# A minibinder against a DUF5611 domain-containing protein

Target, a DUF5611 domain-containing protein from Methanomicrobiales: MQEYPIKRGLTKDLETRAVSELKNCFGVAPEKTGKGYRIAFGALKRLDVIIGAGGKTVTIDTESDLSATDVVIIDTNKRFRKFLDAVTGFSTKERVKRAKSAAEG

Starting minibinder, 76 residues: EEDDIFELLLILIIQEILFPPYFDRESVETLEEFYRAFMKSSEGGLSPEDKEQWRRILKIMKIIVKEEEEEEEEER

Predicted starting complex, target first:
């Protein structure tokens, strides 16, 4: 489970954007859960998307399917990164830099 | 025993590592170094199947990192 910050200016429409980008990036309609939204696709047995208070963060929880082929795993990861780019407003590089800075303190 | 608990933690880490925020070359290399150090210190701690799965996942992560780096170069 990992919490991702949302870029300033993108917080208002987070929930709507998360739903549309799940459809756009993975090609499946999300199921509404009590805590957020859920899909299954490719190498993801489960991807849960939980909307943080005030739209300031999104929390992602995943369960991987390691029985999937290497090609499917790589494709699923690429779609996941595109989803996070669109939802958060930060690139993968920016998210990695932010996560490393937070871990170091 | 301690080795059994640590093996379970490694398996759980593998399941989450495909989609973490630390998915860049440095992080993959650090994880590979950690795995190799663990394998030397724990000698026989993982089954042959688990060892192969770790090698496979590290290989996949390296491919993903390479693709991300190539996409960034193309974007420039």
């Amino acid at each position: 489970m990992q919490e991702y910050p949302i870029k300033r200016g993108l917080t208002k429409d987070l929930e709507t954007r998360a739903v549309s980008e799940l459809k756009n990036c993975f090609g499946v309609a999300p199921e509404k859960t009590g805590k957020g939204y859920r899909i299954a696709f490719g190498a993801l047995k489960r991807l849960d998307v939980i909307i943080g208070a005030g739209g300031k963060t999104v929390t992602i929880d995943t369960e991987s399917d390691l029985s999937a082929t290497d090609v499917v795993i790589i494709d699923t990861n690429k779609r996941f990164r595109k989803f996070l780019d669109a939802v958060t407003g930060f690139s993968t590089k920016e998210r990695v830099k932010r996560a490393k800075s937070a871990a170091e303190g | 025993e301690e080795d059994d608990i640590f093996e379970l933690l490694l398996i759980l880490i593998i399941q989450e590592i495909l989609f973490p925020p630390y998915f860049d070359r440095e992080s993959v290399e650090t994880l590979e170094e950690f795995y190799r150090a663990f394998m030397k210190s724990s000698e026989g701690g993982l089954s042959p199947e688990d060892k192969e799965q770790w090698r496979r996942i590290l290989k996949i992560m390296k491919i993903i990192v390479k693709e991300e780096e190539e996409e960034e170069e193309e974007e420039r």

The site spanned the target's helical surface from D70 to R81, a second helical stretch bearing K93, V96 and K100, and neighboring strands and loops. The binder met it with the end of helix 1, the loop that follows, the start of helix 2 and one face of helix 3.

All structures and binding effects described here were computed, and none should be taken as a measurement. Each trial mutated the baseline, the best binder up to that point.

## The binder's helices and central loop

Trial 1, Q15->N/I60->M, left predicted binding about the same. On helix 1, the shorter asparagine lost a backbone hydrogen bond with target S64. On helix 3, methionine kept the packing against target D70 and I73 and reached I74, suggesting that a flexible nonpolar chain could serve here. Neither mutation was kept.

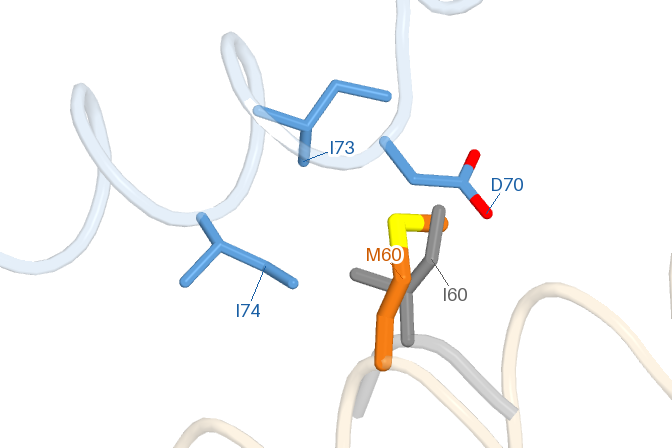
I60->M beside target D70, I73 and I74, with the old side chain gray, the new one orange and target residues blue. These views use one predicted model apiece and draw its polar contacts as dashes; the discussion ignores those that don't recur across predictions.

In trial 2, I57->V was predicted to be tolerated, with no real gain, and was not adopted. Neither side chain at this helix 3 position touched the target consistently, so removing a methyl group probably cost little.

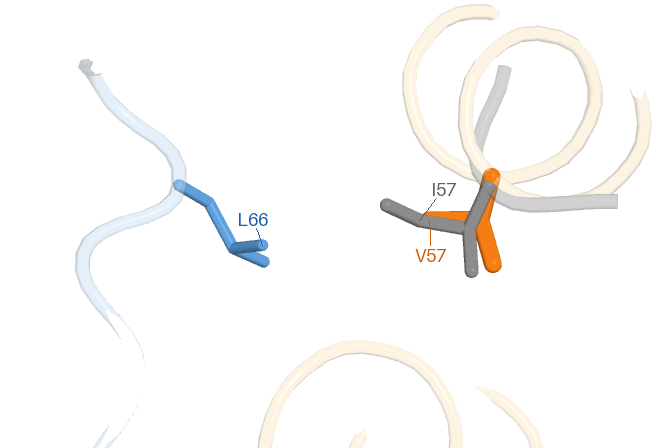
I57->V near target L66.

With E16->R/E26->K in trial 3, predicted affinity held steady, and the baseline stayed. Binder residue 16 exchanged one like-charged neighbor, target D61, for another, R46, and gained a hydrogen bond to the target's T62 backbone. On helix 2, lysine gave up the salt bridge to target K100. These effects may have offset each other or simply been small.

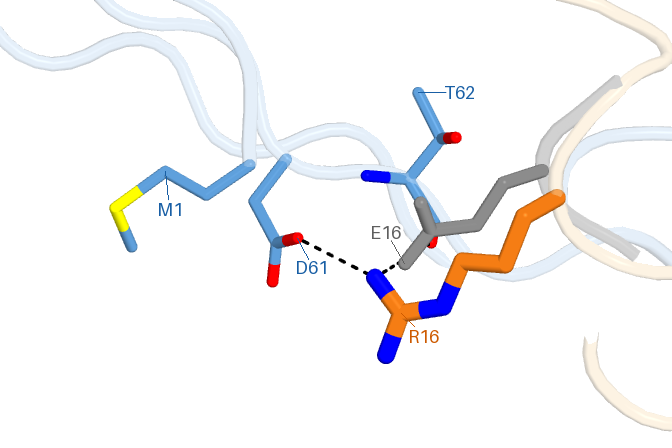
E16->R with target M1, D61 and T62.

Trial 4 introduced I60->N/E72->Y, and predicted binding was far weaker. Binder I60 had rested against target D70 and I73, and E72 against K93, but the variant could not be placed reliably on the target. Losing a nonpolar surface or an acid near lysine could each have mattered. The pair was discarded.

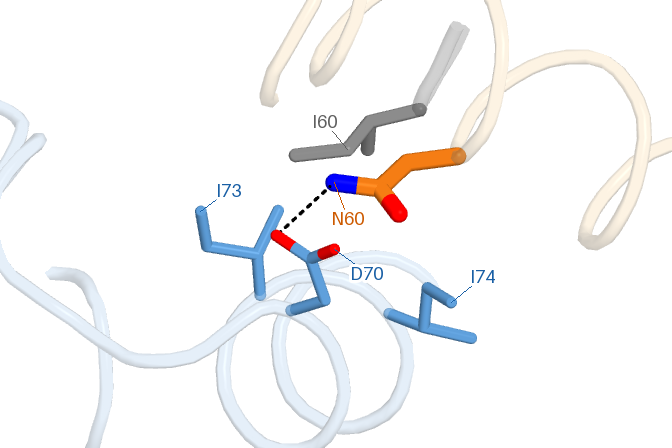
I60->N with target D70, I73 and I74.

Y22->V/R56->L, in trial 5, was predicted to be severely damaging and was dropped. The binder's loop tyrosine had lain against target A99 and K100, while R56 on helix 3 had paired with target D70 and hydrogen-bonded to the L66 and A68 backbone. Valine has less reach, and leucine's side chain cannot donate hydrogen bonds. No dependable binding mode emerged to show which mattered.

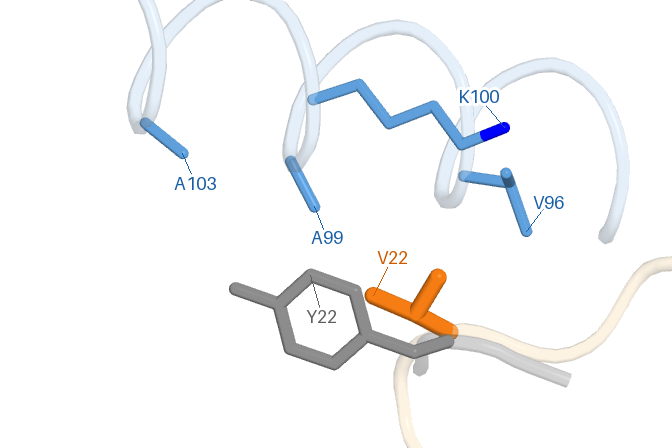
Y22->V with target V96, A99, K100 and A103.

Trial 6, Q15->S/P48->D, had little effect on predicted affinity and was not retained. Serine lost the backbone hydrogen bond with target S64, which again appeared dispensable. Binder position 48, on helix 3, made no lasting contact in either form.

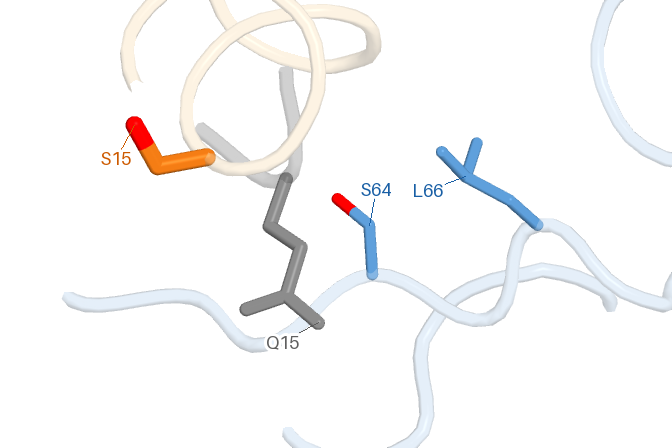
Q15->S near target S64 and L66.

For Y22->P/I60->T in trial 7, predicted affinity fell, so the baseline stood. Proline contacted target R95 and V96 in place of the tyrosine's A99 and K100. Threonine hydrogen-bonded to target D70 and touched I73 and I74. Either the lost aromatic ring or the smaller, more polar residue 60 could have been responsible.

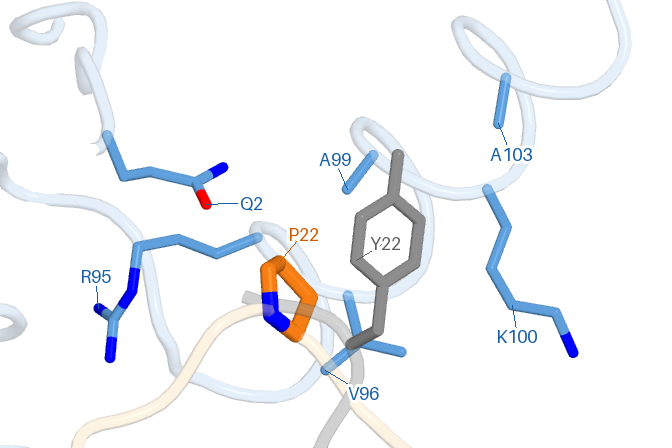
Y22->P with target Q2, R95, V96, A99, K100 and A103.

## Helix 3 and the target's helical face

In trial 8, E68->V was computed to be favorable and became the baseline. The helix 3 glutamate had formed a salt bridge with target R81; valine stayed against R81 and also reached T92. In the binder's loop, P20 gained contact with target Q2 and Y4, and P21 with F80. A compact nonpolar group apparently suited the carbon-rich parts of arginine and threonine better than a charge did.

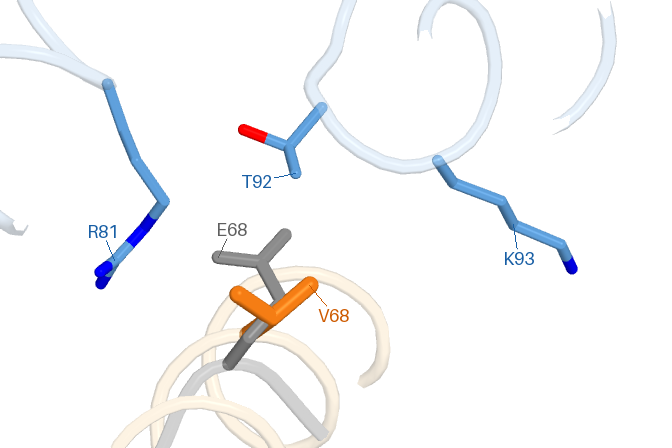
E68->V with target R81, T92 and K93.

Trial 9 tested I60->T alone, and predicted affinity decreased. Threonine again hydrogen-bonded to target D70 and touched I73 and I74, while the loop contacts just gained by binder P20 and P21 disappeared. In this setting, the hydrogen bond apparently did not make up for a smaller nonpolar surface. Isoleucine was retained.

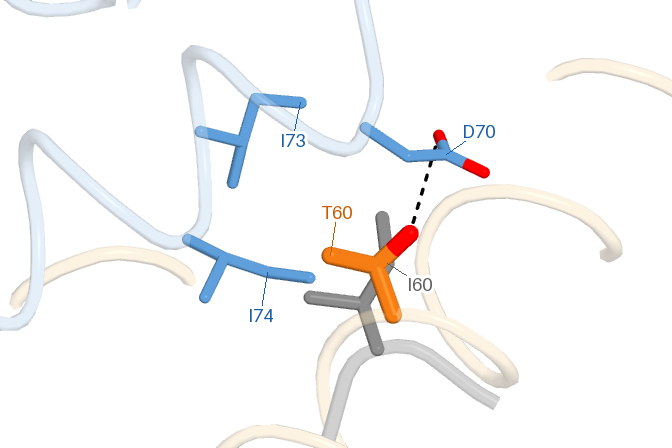
I60->T with target D70, I73 and I74.

Predicted binding was weaker with D24->E/Q53->H in trial 10, and both were set aside. The longer loop acid preserved the contact with target V96 and the K100 salt bridge, and binder residue 53 lacked a stable partner before and after. These local contacts did not explain the result, although binder I14 lost target L66, and P20 lost Q2 and Y4.

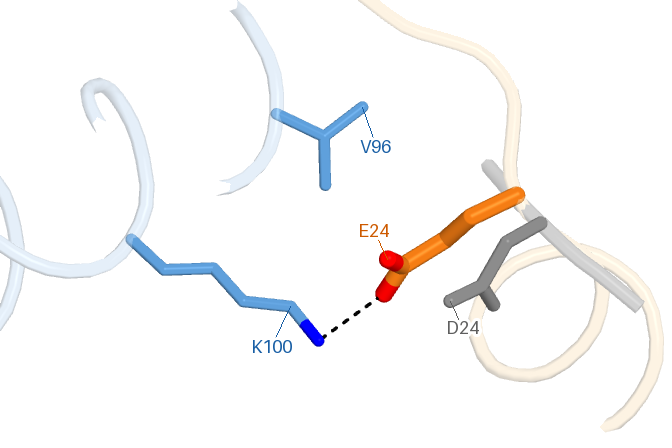
D24->E with target V96 and K100.

Trial 11, I57->W/K59->A, was computed to be unfavorable and was not kept. On helix 3, tryptophan reached target I73, whereas isoleucine had only grazed L66. Alanine removed a salt bridge that K59 made with target D70 in this baseline, and the binder's loop lost contact with target Q2, Y4 and F80. Added bulk, lost charge or both may have been responsible.

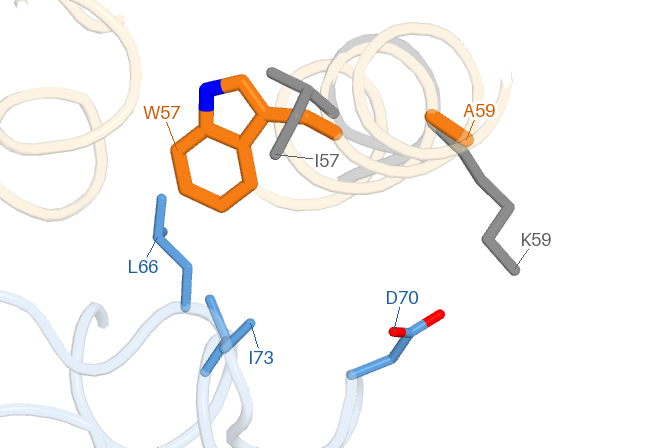
I57->W/K59->A with target L66, D70 and I73.

With I60->Y/I63->L in trial 12, predicted affinity fell sharply, and the pair was rejected. Tyrosine stayed against target D70 and I73 and hydrogen-bonded to D70, while leucine preserved the contact with target I74. Binder P20 lost target Q2 and Y4, and P21 lost F80. The large ring may have altered how the binder sat, but it was not tested alone.

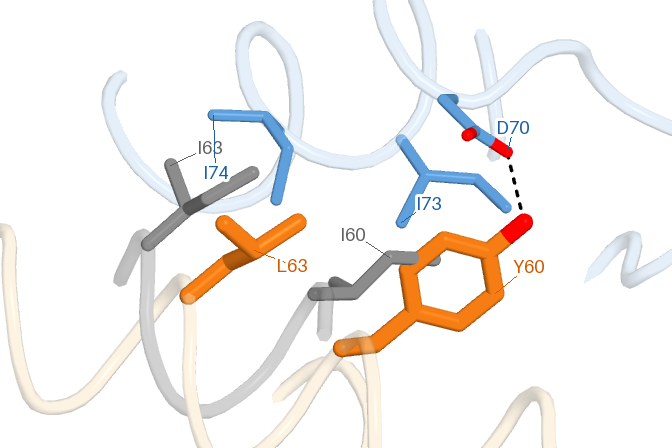
I60->Y/I63->L with target D70, I73 and I74.

L18->S/I60->Y, in trial 13, was predicted to be highly damaging and was discarded. At the end of helix 1, serine lost the leucine's backbone hydrogen bond with target N77 and only brushed T62. Tyrosine contacted target D70, I73 and I74, again hydrogen-bonding to D70. The binder shifted, separating its I14 from target L66 and its F19 from T62. Tyrosine was the common suspect in these two trials, though its partner mutations could also have contributed.

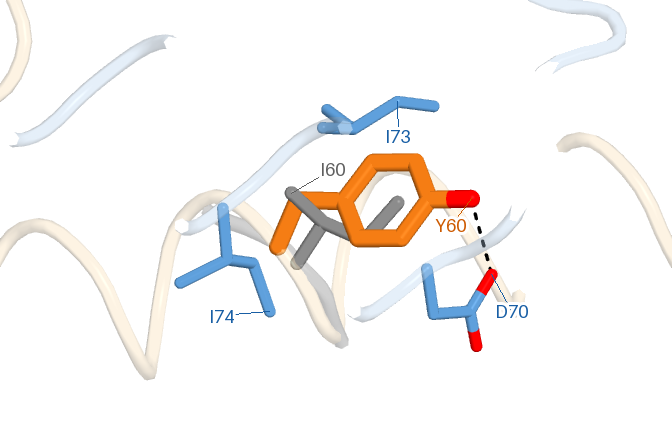
I60->Y with target D70, I73 and I74.

## The loop and the binder's ends

In trial 14, P20->G/E72->D made predicted binding stronger, and both entered the baseline. Glycine largely gave up the proline's contacts with target Q2 and Y4, but binder P21 took them over and reached A99, leaving F80 and R81. Late in helix 3, aspartate formed a salt bridge with target K93, which glutamate had merely rested against. A more flexible loop, a better-placed charge or both could account for the gain.

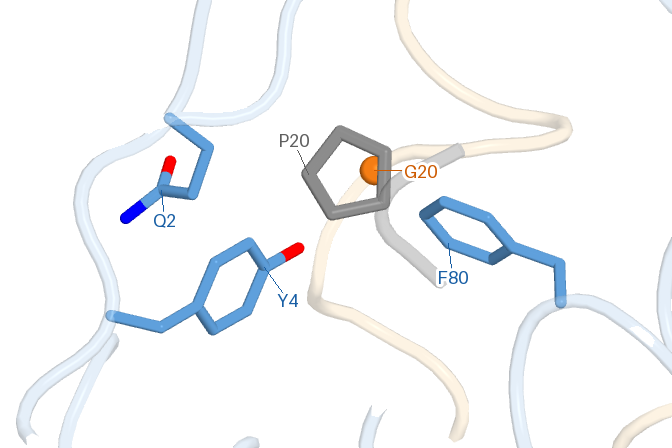
P20->G with target Q2, Y4 and F80.

Trial 15 brought E1->S/E75->R, and predicted affinity rose; both were carried forward. The binder's first residue had no persistent contact in either form, and arginine near the end of helix 3 only skimmed target S91, where glutamate had had no regular partner. The pair made an acidic binder less negative, but the contacts did not explain the improvement.

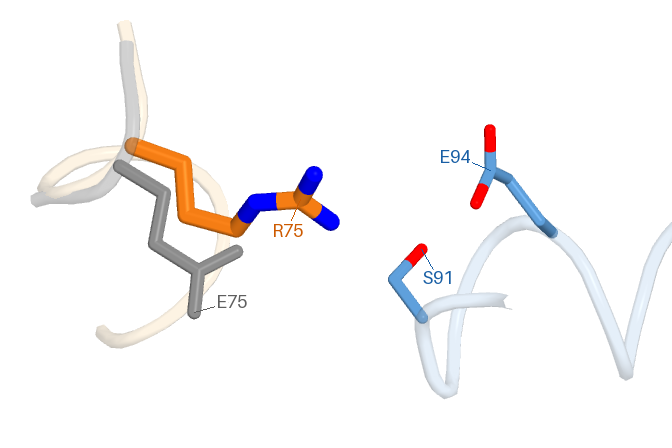
E75->R near target S91 and E94.

## Contacts around target S64, D70 and R81

Q15->S alone, in trial 16, was computed to be neutral and was not adopted. Glutamine had rested against target S64 and hydrogen-bonded to its backbone. Serine made a backbone hydrogen bond with S64 and touched target L66, so a small polar residue seemed sufficient.

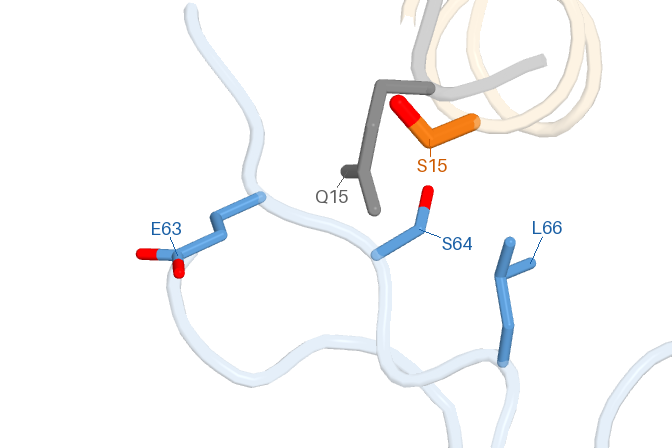
Q15->S with target E63, S64 and L66.

Trial 17, Q15->S/R56->K, was predicted to be tolerated without benefit, leaving the baseline unchanged. Serine behaved as in the previous trial. Lysine lost the salt bridge to target D70 but still lay against it and kept the hydrogen bonds to the L66 and A68 backbone. Those backbone bonds may have mattered more than the ion pair.

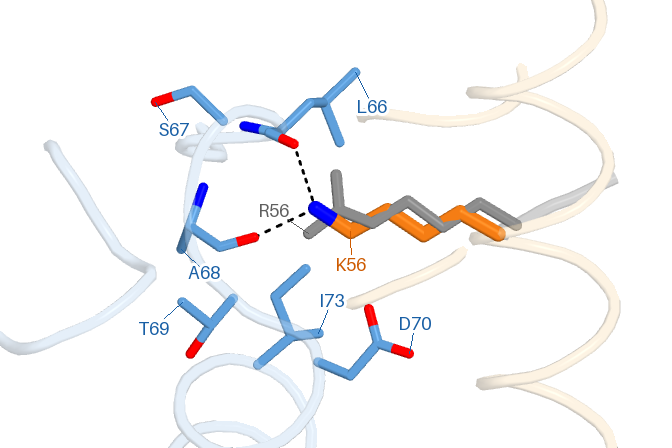
R56->K with target L66, S67, A68, T69, D70 and I73.

With F23->L/I60->T in trial 18, predicted affinity was essentially unchanged, and neither was kept. In the loop, leucine retained target R81 and T92 but lost N77. Threonine touched target D70, I73 and I74 without its earlier hydrogen bond. Binder R56 lost target D70, while binder I64 gained I74. The earlier cost of threonine thus seemed to depend on context, or was offset by the leucine.

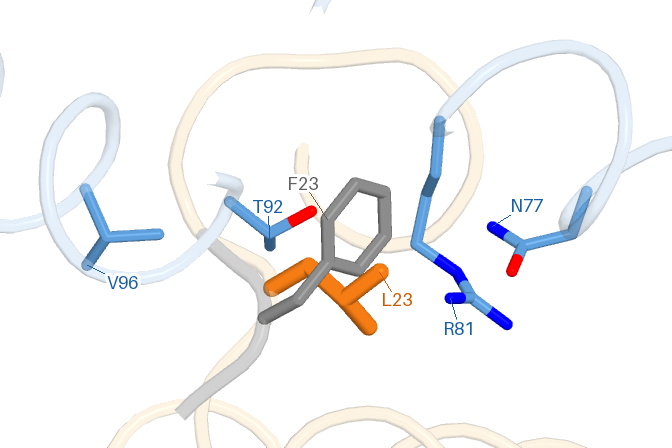
F23->L with target N77, R81, T92 and V96.

## What the target asks of a binder

The best design carried E1->S/P20->G/E68->V/E72->D/E75->R, with a confidently modelled interface and much stronger predicted binding than the start.

Its sequence: SEDDIFELLLILIIQEILFGPYFDRESVETLEEFYRAFMKSSEGGLSPEDKEQWRRILKIMKIIVKEVEEEDEERR

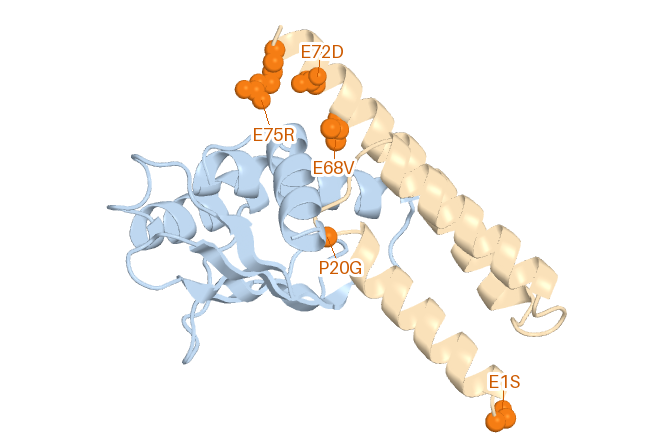
The final complex, with the target pale blue, the binder pale orange and side chains that differ from the start shown as orange spheres.

The predictions favor a nonpolar core with charged edges. Binder F19, never mutated, sat among target L44, T62, T76, N77 and F80, with L18 against I73 and Y22 across A99 and K100. On helix 3, they favor medium-sized nonpolar residues at 60, facing target I73, and at 68, where valine against target R81 and T92 was the one gain traceable to a single mutation.

At the edges, the models favor arginine or lysine at binder position 56 for the target's L66 and A68 backbone, and aspartate at 24 near target K100. Glycine at 20 with aspartate at 72, facing target K93, was favored as a pair, as was serine at 1 with arginine at 75. Binder position 15 accepted several polar residues.

The predictions argue against tyrosine or asparagine at binder position 60 and against removing the ring at 22, although these were seen only alongside other mutations. Threonine at 60 was at best neutral, and no variant that hydrogen-bonded to target D70 from that position improved predicted binding.